Q: The target is the damage-inducible protein DinB, from the Terrabacteria group: MRTITDPAERFDTPFTADEKQTLLGILAFQRDTLRWKVSGLSGTLLAYRHAPSDLSLGGLLKHLAVIEQAWVNVTFAGTVETPTWYAQYKAQQGRKDWTFATAADDSPEQLLTWLDEAQRSTEQIVAETEDLGTLAQEPFWEGQEASLRWILLHLIQEYARHLGHADLIREAIDGSVGI

The starting minibinder is: GYTVEDVRRIVREEAAENGLTPNEYFFELFEPLYFYRLAEANGDVDDGDDEDVRFFAALDDAIYIFAAEAQ

Predicted structure:
Amino acid sequence: MRTITDPAERFDTPFTADEKQTLLGILAFQRDTLRWKVSGLSGTLLAYRHAPSDLSLGGLLKHLAVIEQAWVNVTFAGTVETPTWYAQYKAQQGRKDWTFATAADDSPEQLLTWLDEAQRSTEQIVAETEDLGTLAQEPFWEGQEASLRWILLHLIQEYARHLGHADLIREAIDGSVGI
Amino acid sequence: GYTVEDVRRIVREEAAENGLTPNEYFFELFEPLYFYRLAEANGDVDDGDDEDVRFFAALDDAIYIFAAEAQ
Repeated sequence: MRTITDPAERFDTPFTADEKQTLLGILAFQRDTLRWKVSGLSGTLLAYRHAPSDLSLGGLLKHLAVIEQAWVNVTFAGTVETPTWYAQYKAQQGRKDWTFATAADDSPEQLLTWLDEAQRSTEQIVAETEDLGTLAQEPFWEGQEASLRWILLHLIQEYARHLGHADLIREAIDGSVGI
Repeated sequence: GYTVEDVRRIVREEAAENGLTPNEYFFELFEPLYFYRLAEANGDVDDGDDEDVRFFAALDDAIYIFAAEAQ
């Protein structure tokens, strides 16, 4: 499991790589940035909610781990294997935003483990897929099937938007700044 | 239960209530749909128990019907 306490330890993004390695490198940088922004915080501080929002750093960790699994394992790959957090979901299922509502119950180590599992699964599936134009196994609205290229870009978008939230939450917690 | 036409109507109405197109609104539905798909794959769905379960089953069916029609 990768721990980032100094932002200089993040993977450099590969300026001259091919498309696949460029997308993976930028995604890895987003994940490293998230690990940095949550580093050194107790479970209590990860549960801090930045009013009036219900967002917390722990909630963002859980949300992003689930979204990676949802897009890559379930939607793209059609995987039937259950993620390790699924038992917790079953106990509390509904239309609610389960990840943000329940993240305060999970240790920092557990939240980071779920993120690491999602990352490893994504990296394996992408490594096994030669063409980024390959379409997902599961369709979504109006019968559309997203390409792996689109899914990777969407994950980067998800991370980038939520890292903006994480910047403000972390600053509110201890004054730490930086992108 | 929900017909395909019910699903389209509900999604259109809820999207409009939120100031979104149906495609934009789908991203609000993606997470619960994904959880439904996991439950289905694991044999954990009981479609008699829960209105939300019935809706996401119908949404999933509608999506697959549209994908099949596009062939």

A: Structures and outcomes here are all computed, with each effect judged from a predicted interface and nothing measured in a lab.

Q: The first candidate is Glu31Ala+Arg37Gly, in the binder's helix 2. Glu31 grazes the target's His63, Val66 and Thr99, while Arg37 forms a salt bridge with its Glu138 and a hydrogen bond to its Pro139 backbone. What is the predicted verdict?

A: Strongly detrimental. The binder has no reliable placement on the target. Glycine removes the arginine's polar links and may loosen the helix, though either change could be responsible.

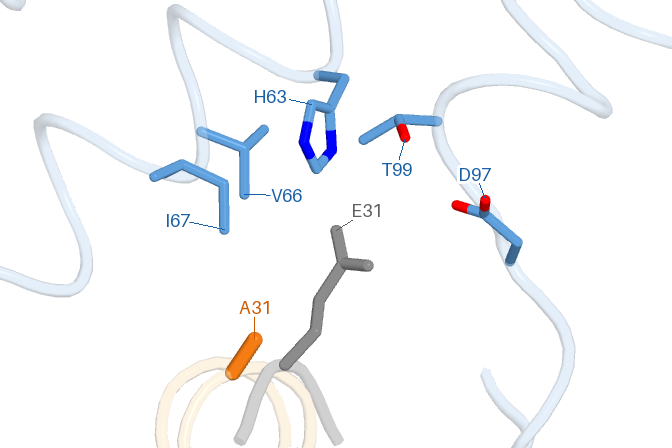
Glu31Ala is overlaid on the parent's pose near target His63, Val66 and Thr99, with the old side chain gray, the new one orange and target residues blue. Each close-up shows one of several predicted models, with close polar atoms joined by dashes; some don't hold up in repeat predictions, and the text doesn't count them.

Q: Binder Phe30, in helix 2, rests against target Ile67, Ala70 and Trp71. Is Phe30Leu predicted to strengthen or weaken binding?

A: To weaken it, and the binding geometry becomes uncertain. Leucine is still hydrophobic, but may not reach far enough toward this target helix.

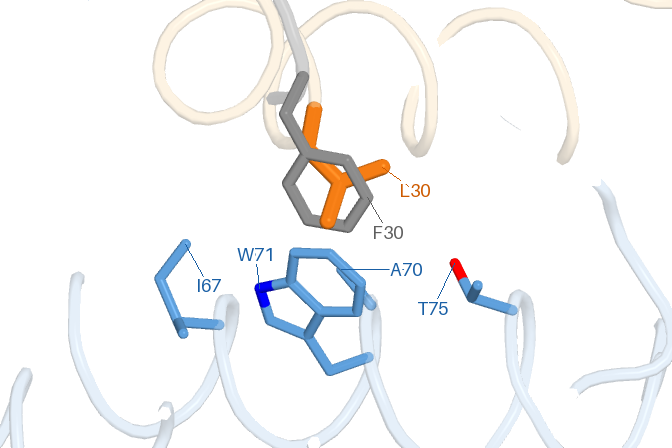
Phe30Leu is shown with target Ile67, Ala70, Trp71 and Thr75.

Q: What happens with Phe26Leu+Asp44Val? Phe26, in helix 2, touches target Phe140 and Trp141. Asp44, in a loop, hydrogen-bonds to target Tyr86 and pairs with Lys90.

A: Predicted binding deteriorates. Leu26 keeps only Trp141, while binder Phe27 and Phe30 pick up Phe140. Val44 merely brushes its old partners. Losing either the ring or the charge could explain the drop.

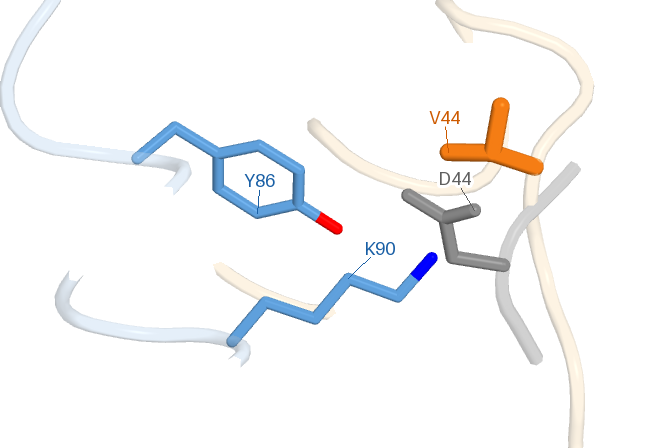
Asp44Val is shown with target Tyr86 and Lys90.

Q: Asp44Gln+Tyr64Ile alters that same aspartate and helix 3's Tyr64, which hydrogen-bonds to target Glu138 and leans on Pro139. How would you describe the impact?

A: Very negative, the prediction suggests, with no dependable complex. Glutamine lacks the charge for a salt bridge and isoleucine lacks a hydroxyl, so separate anchors may be failing together.

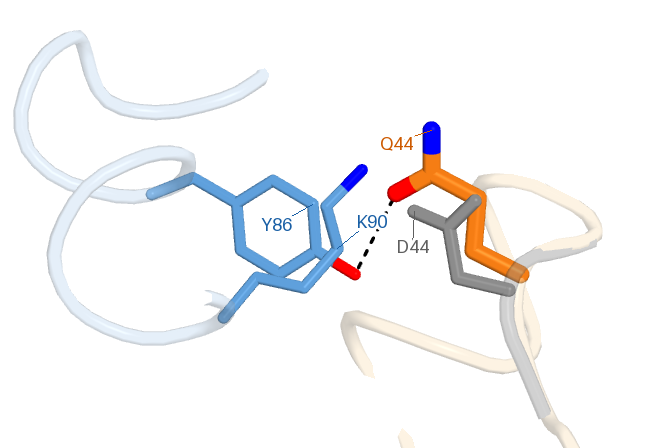
Asp44Gln appears beside target Tyr86 and Lys90.

Q: Can I order Phe30Asn, replacing the ring against target Ile67, Ala70 and Trp71, without worrying about losing binding?

A: No, binding is expected to drop steeply, and no clear pose emerges. Asparagine may be too short to replace the ring's packing with a useful polar contact.

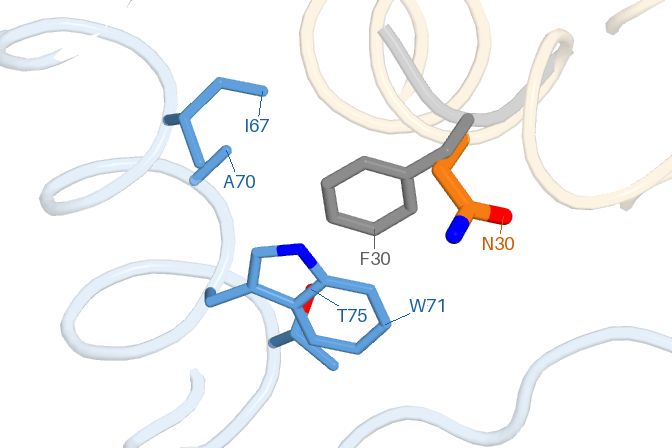
Phe30Asn is overlaid on the parent's pose near target Ile67, Ala70, Trp71 and Thr75.

Q: Binder Ile63, in helix 3, sits against target Pro139 and Phe140. Verdict on Ile63Gly?

A: Highly detrimental in the prediction, which leaves the docking unresolved. Glycine probably both opens a gap beside this target loop and makes the helix less stable.

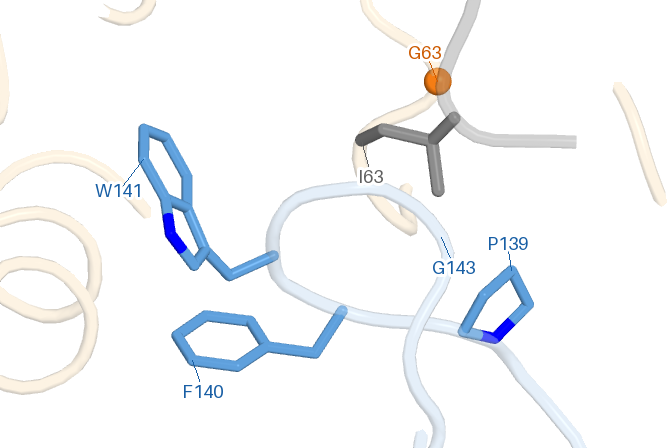
Ile63Gly is shown with target Pro139, Phe140 and Trp141.

Q: Phe55, also in helix 3, has no consistent contact with the target. Is Phe55Asp predicted to strengthen or weaken binding?

A: To weaken it greatly, with no trustworthy pose. Interface contacts don't explain this; the ring may support the binder's own fold.

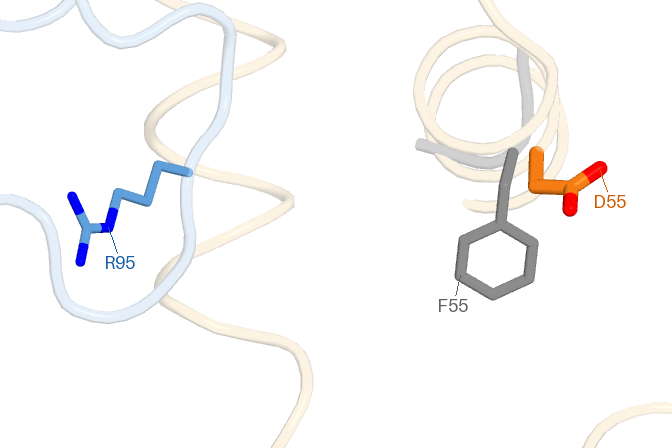
Phe55Asp is shown with target Arg95.

Q: Binder Asn23, in helix 2, only skims target Trp141, Glu142 and Gln144. What happens with Asn23Asp?

A: Predicted binding deteriorates sharply, and the binder's position is uncertain. The shape hardly differs, so the new negative charge near Glu142 is a plausible cause.

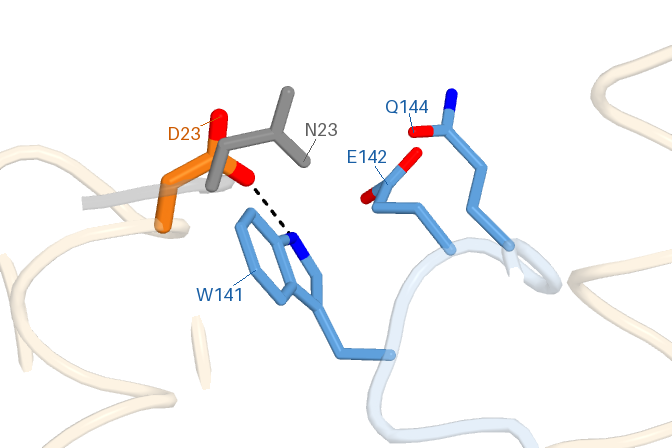
Asn23Asp appears beside target Trp141, Glu142 and Gln144.

Q: Binder Phe66, in helix 3, lies against target Glu142. How would you describe the impact of Phe66Met?

A: Strongly positive, as modelled, and this candidate replaces the start as the parent. Met66 touches target Trp141 as well as Glu142, perhaps because a flexible chain fits where a rigid ring cannot. Binder Val7 also reaches Trp141, and binder Asn23 hydrogen-bonds to target Gln144. Target Phe140 trades its contact with binder Ile63 for one with Phe27.

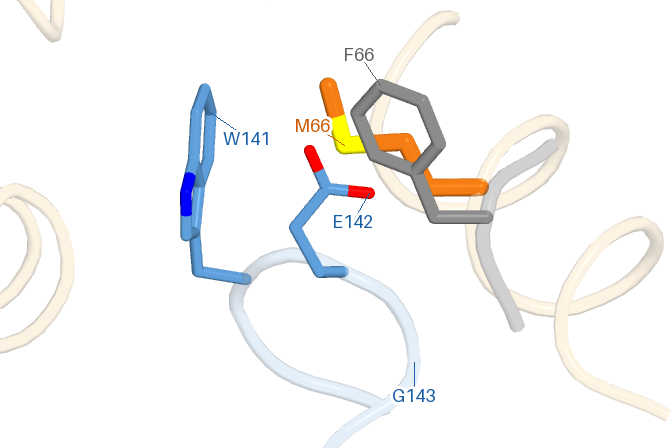
Phe66Met is shown with target Trp141, Glu142 and Gly143.

Q: In this parent, Phe30 touches target Ala70, Trp71 and Thr75. Can I order Phe30Gln without losing binding?

A: Yes, binding is predicted to improve, and the change is carried forward. Gln30 stays against Trp71 and hydrogen-bonds to Thr75, while binder Arg37 adds packing against target Glu138. Glutamine is longer than leucine or asparagine, which may let it do both jobs, although those were tried on a different parent.

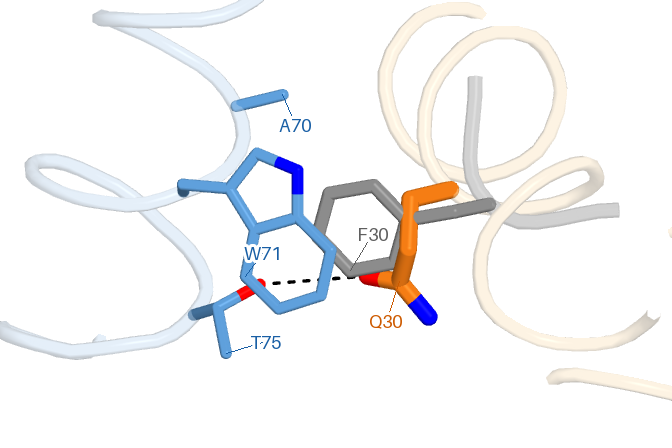
Phe30Gln is shown with target Ala70, Trp71 and Thr75.

Q: Binder Pro32, in helix 2, has no lasting target contact, while Met66 touches target Trp141 and Glu142. Verdict on Pro32Gln+Met66Lys?

A: Severely detrimental, by prediction. Gln32 meets target Lys96, and Lys66 lies against target Glu142 and Gly143, leaving Trp141. Binder Val7 also loses Trp141, Arg8 its salt bridge to Glu142, and Ala41 its contact with target Val80. A charged residue at 66 may disturb the packing around the tryptophan.

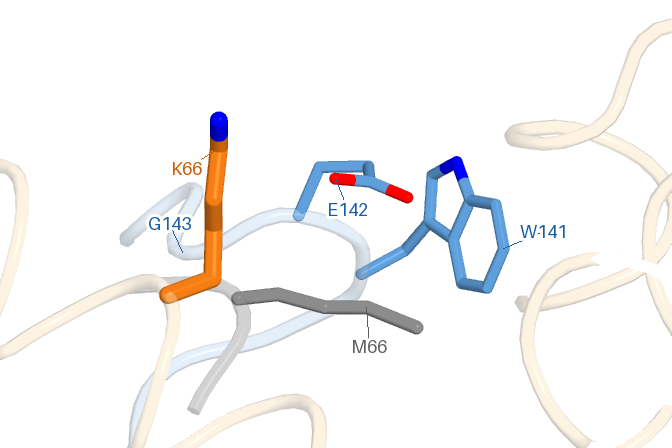
Met66Lys appears beside target Trp141, Glu142 and Gly143.

Q: Is Pro32Gln alone, replacing that noncontacting proline, predicted to strengthen or weaken binding?

A: Neither; predicted binding stays about the same, and the change is not kept. Gln32 again touches target Lys96, apparently to little effect. That points to Met66Lys as the cause of the previous drop.

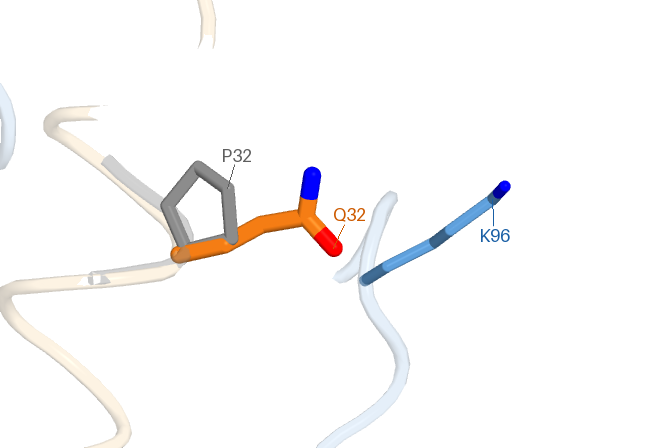
Pro32Gln is shown with target Lys96.

Q: Binder Arg8, in helix 1, lies along target Trp141 and forms a salt bridge with Glu142. What happens with Arg8Ile?

A: Modelled binding deteriorates badly. Ile8 keeps Trp141 but cannot pair with Glu142, and binder Val7 loses Trp141. Binder Glu69 no longer sits near the like-charged Glu142, but that relief seems too small to offset the missing bridge.

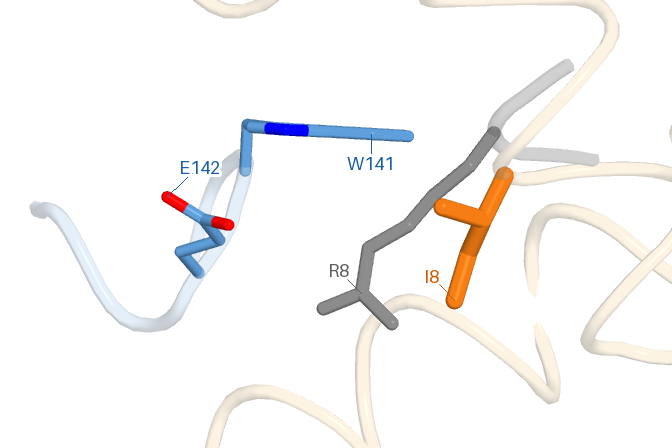
Arg8Ile is shown with target Trp141 and Glu142.

Q: How would you describe the impact of Phe27Ile+Ile63Leu? Phe27, in helix 2, contacts target Trp71, Phe140 and Trp150, while Ile63 now touches target Pro139.

A: Positive, according to the prediction, so this becomes the parent. Ile27 keeps both tryptophans and gives up Phe140, while Leu63 switches to target Trp141. Fuller enclosure of that ring may help, but neither change can be credited alone.

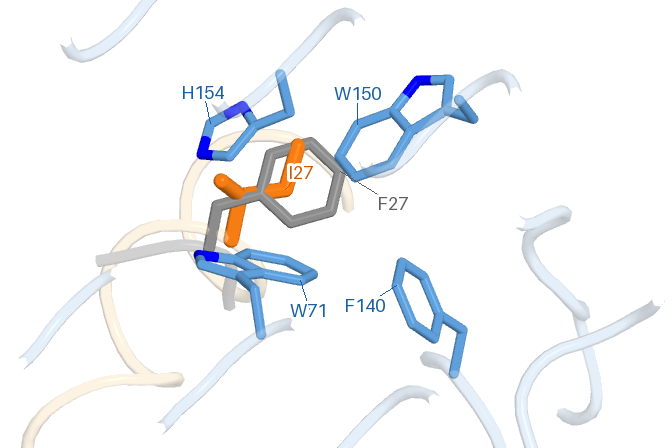
Phe27Ile appears among target Trp71, Phe140, Trp150 and His154.

Q: Binder Phe35, in helix 2, nestles among target Val66, Trp85, Tyr89 and Trp98, and binder Tyr64 holds target Glu138 and Pro139. Can I safely order Phe35Leu+Tyr64Ser?

A: No, a large drop in binding is expected. Leu35 retains only Tyr89 and Trp98, and Ser64 makes no stable contact. Binder Asn23 loses its hydrogen bond, and Arg37 and Ala41 lose packing. Both replacements may be too small, though their effects aren't separated.

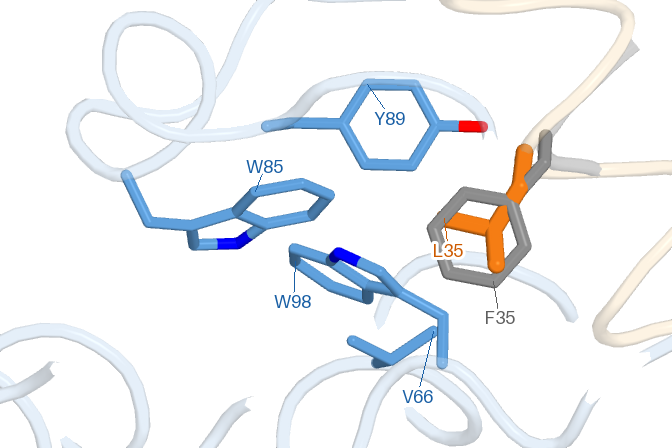
Phe35Leu is shown with target Val66, Trp85, Tyr89 and Trp98.

Q: Binder Asn42, in helix 2, hydrogen-bonds to target Thr82 and touches Tyr86; binder Met66 still meets target Trp141 and Glu142. Verdict on Asn42Gln+Met66His?

A: Predicted to be very detrimental. Gln42 keeps both partners. His66 hydrogen-bonds to the backbone of target Glu142 and Gly143 but leaves Trp141. Binder Leu63 gains target Pro139, yet Val7 loses Trp141 and Arg8 loses Glu142. The resemblance to Met66Lys suggests position 66 is responsible, without proving it.

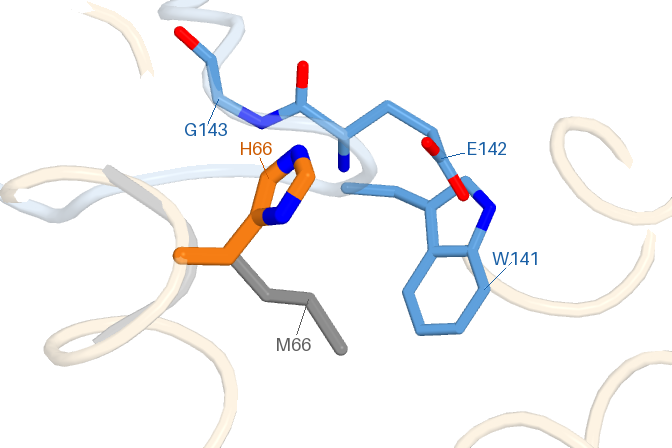
Met66His is shown with target Trp141, Glu142 and Gly143.

Q: Which candidate ranks best overall?

A: Phe27Ile+Phe30Gln+Ile63Leu+Phe66Met, which ranks far above the start and has a confidently predicted interface: GYTVEDVRRIVREEAAENGLTPNEYFIELQEPLYFYRLAEANGDVDDGDDEDVRFFAALDDALYIMAAEAQ

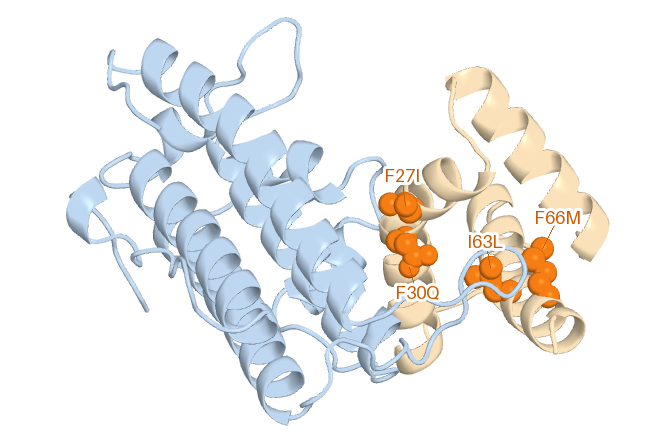
The final complex shows the target in pale blue and the binder in pale orange, with side chains that differ from the start as orange spheres.

Q: What does this target want from a binder?

A: The predictions favor hydrophobic packing around target Trp141, supplied by binder Val7, Val11, Pro22, Phe26, Leu59, Leu63 and a flexible Met66. They also favor polar partners along that loop: binder Arg8 and Arg12 for target Glu142, Arg37 and Tyr64 for target Glu138, and a neutral Asn23 for target Gln144.

Along binder helix 2, they favor a long amide at 30, reaching target Trp71 and Thr75, and hydrophobic or aromatic side chains at 27, 34, 35 and 38 against the target's tryptophan-rich surface. Binder Asn42 and Asp44 add polar links to target Thr82, Tyr86 and Lys90.

In the binder, they disfavor aspartate at 23 or 55, leucine or asparagine at 30, glycine at 63, isoleucine at 8, and lysine or probably histidine at 66. Shrinking positions 26, 31, 35, 37 or 64, or neutralizing 44, also looks risky, though that evidence comes only from paired changes.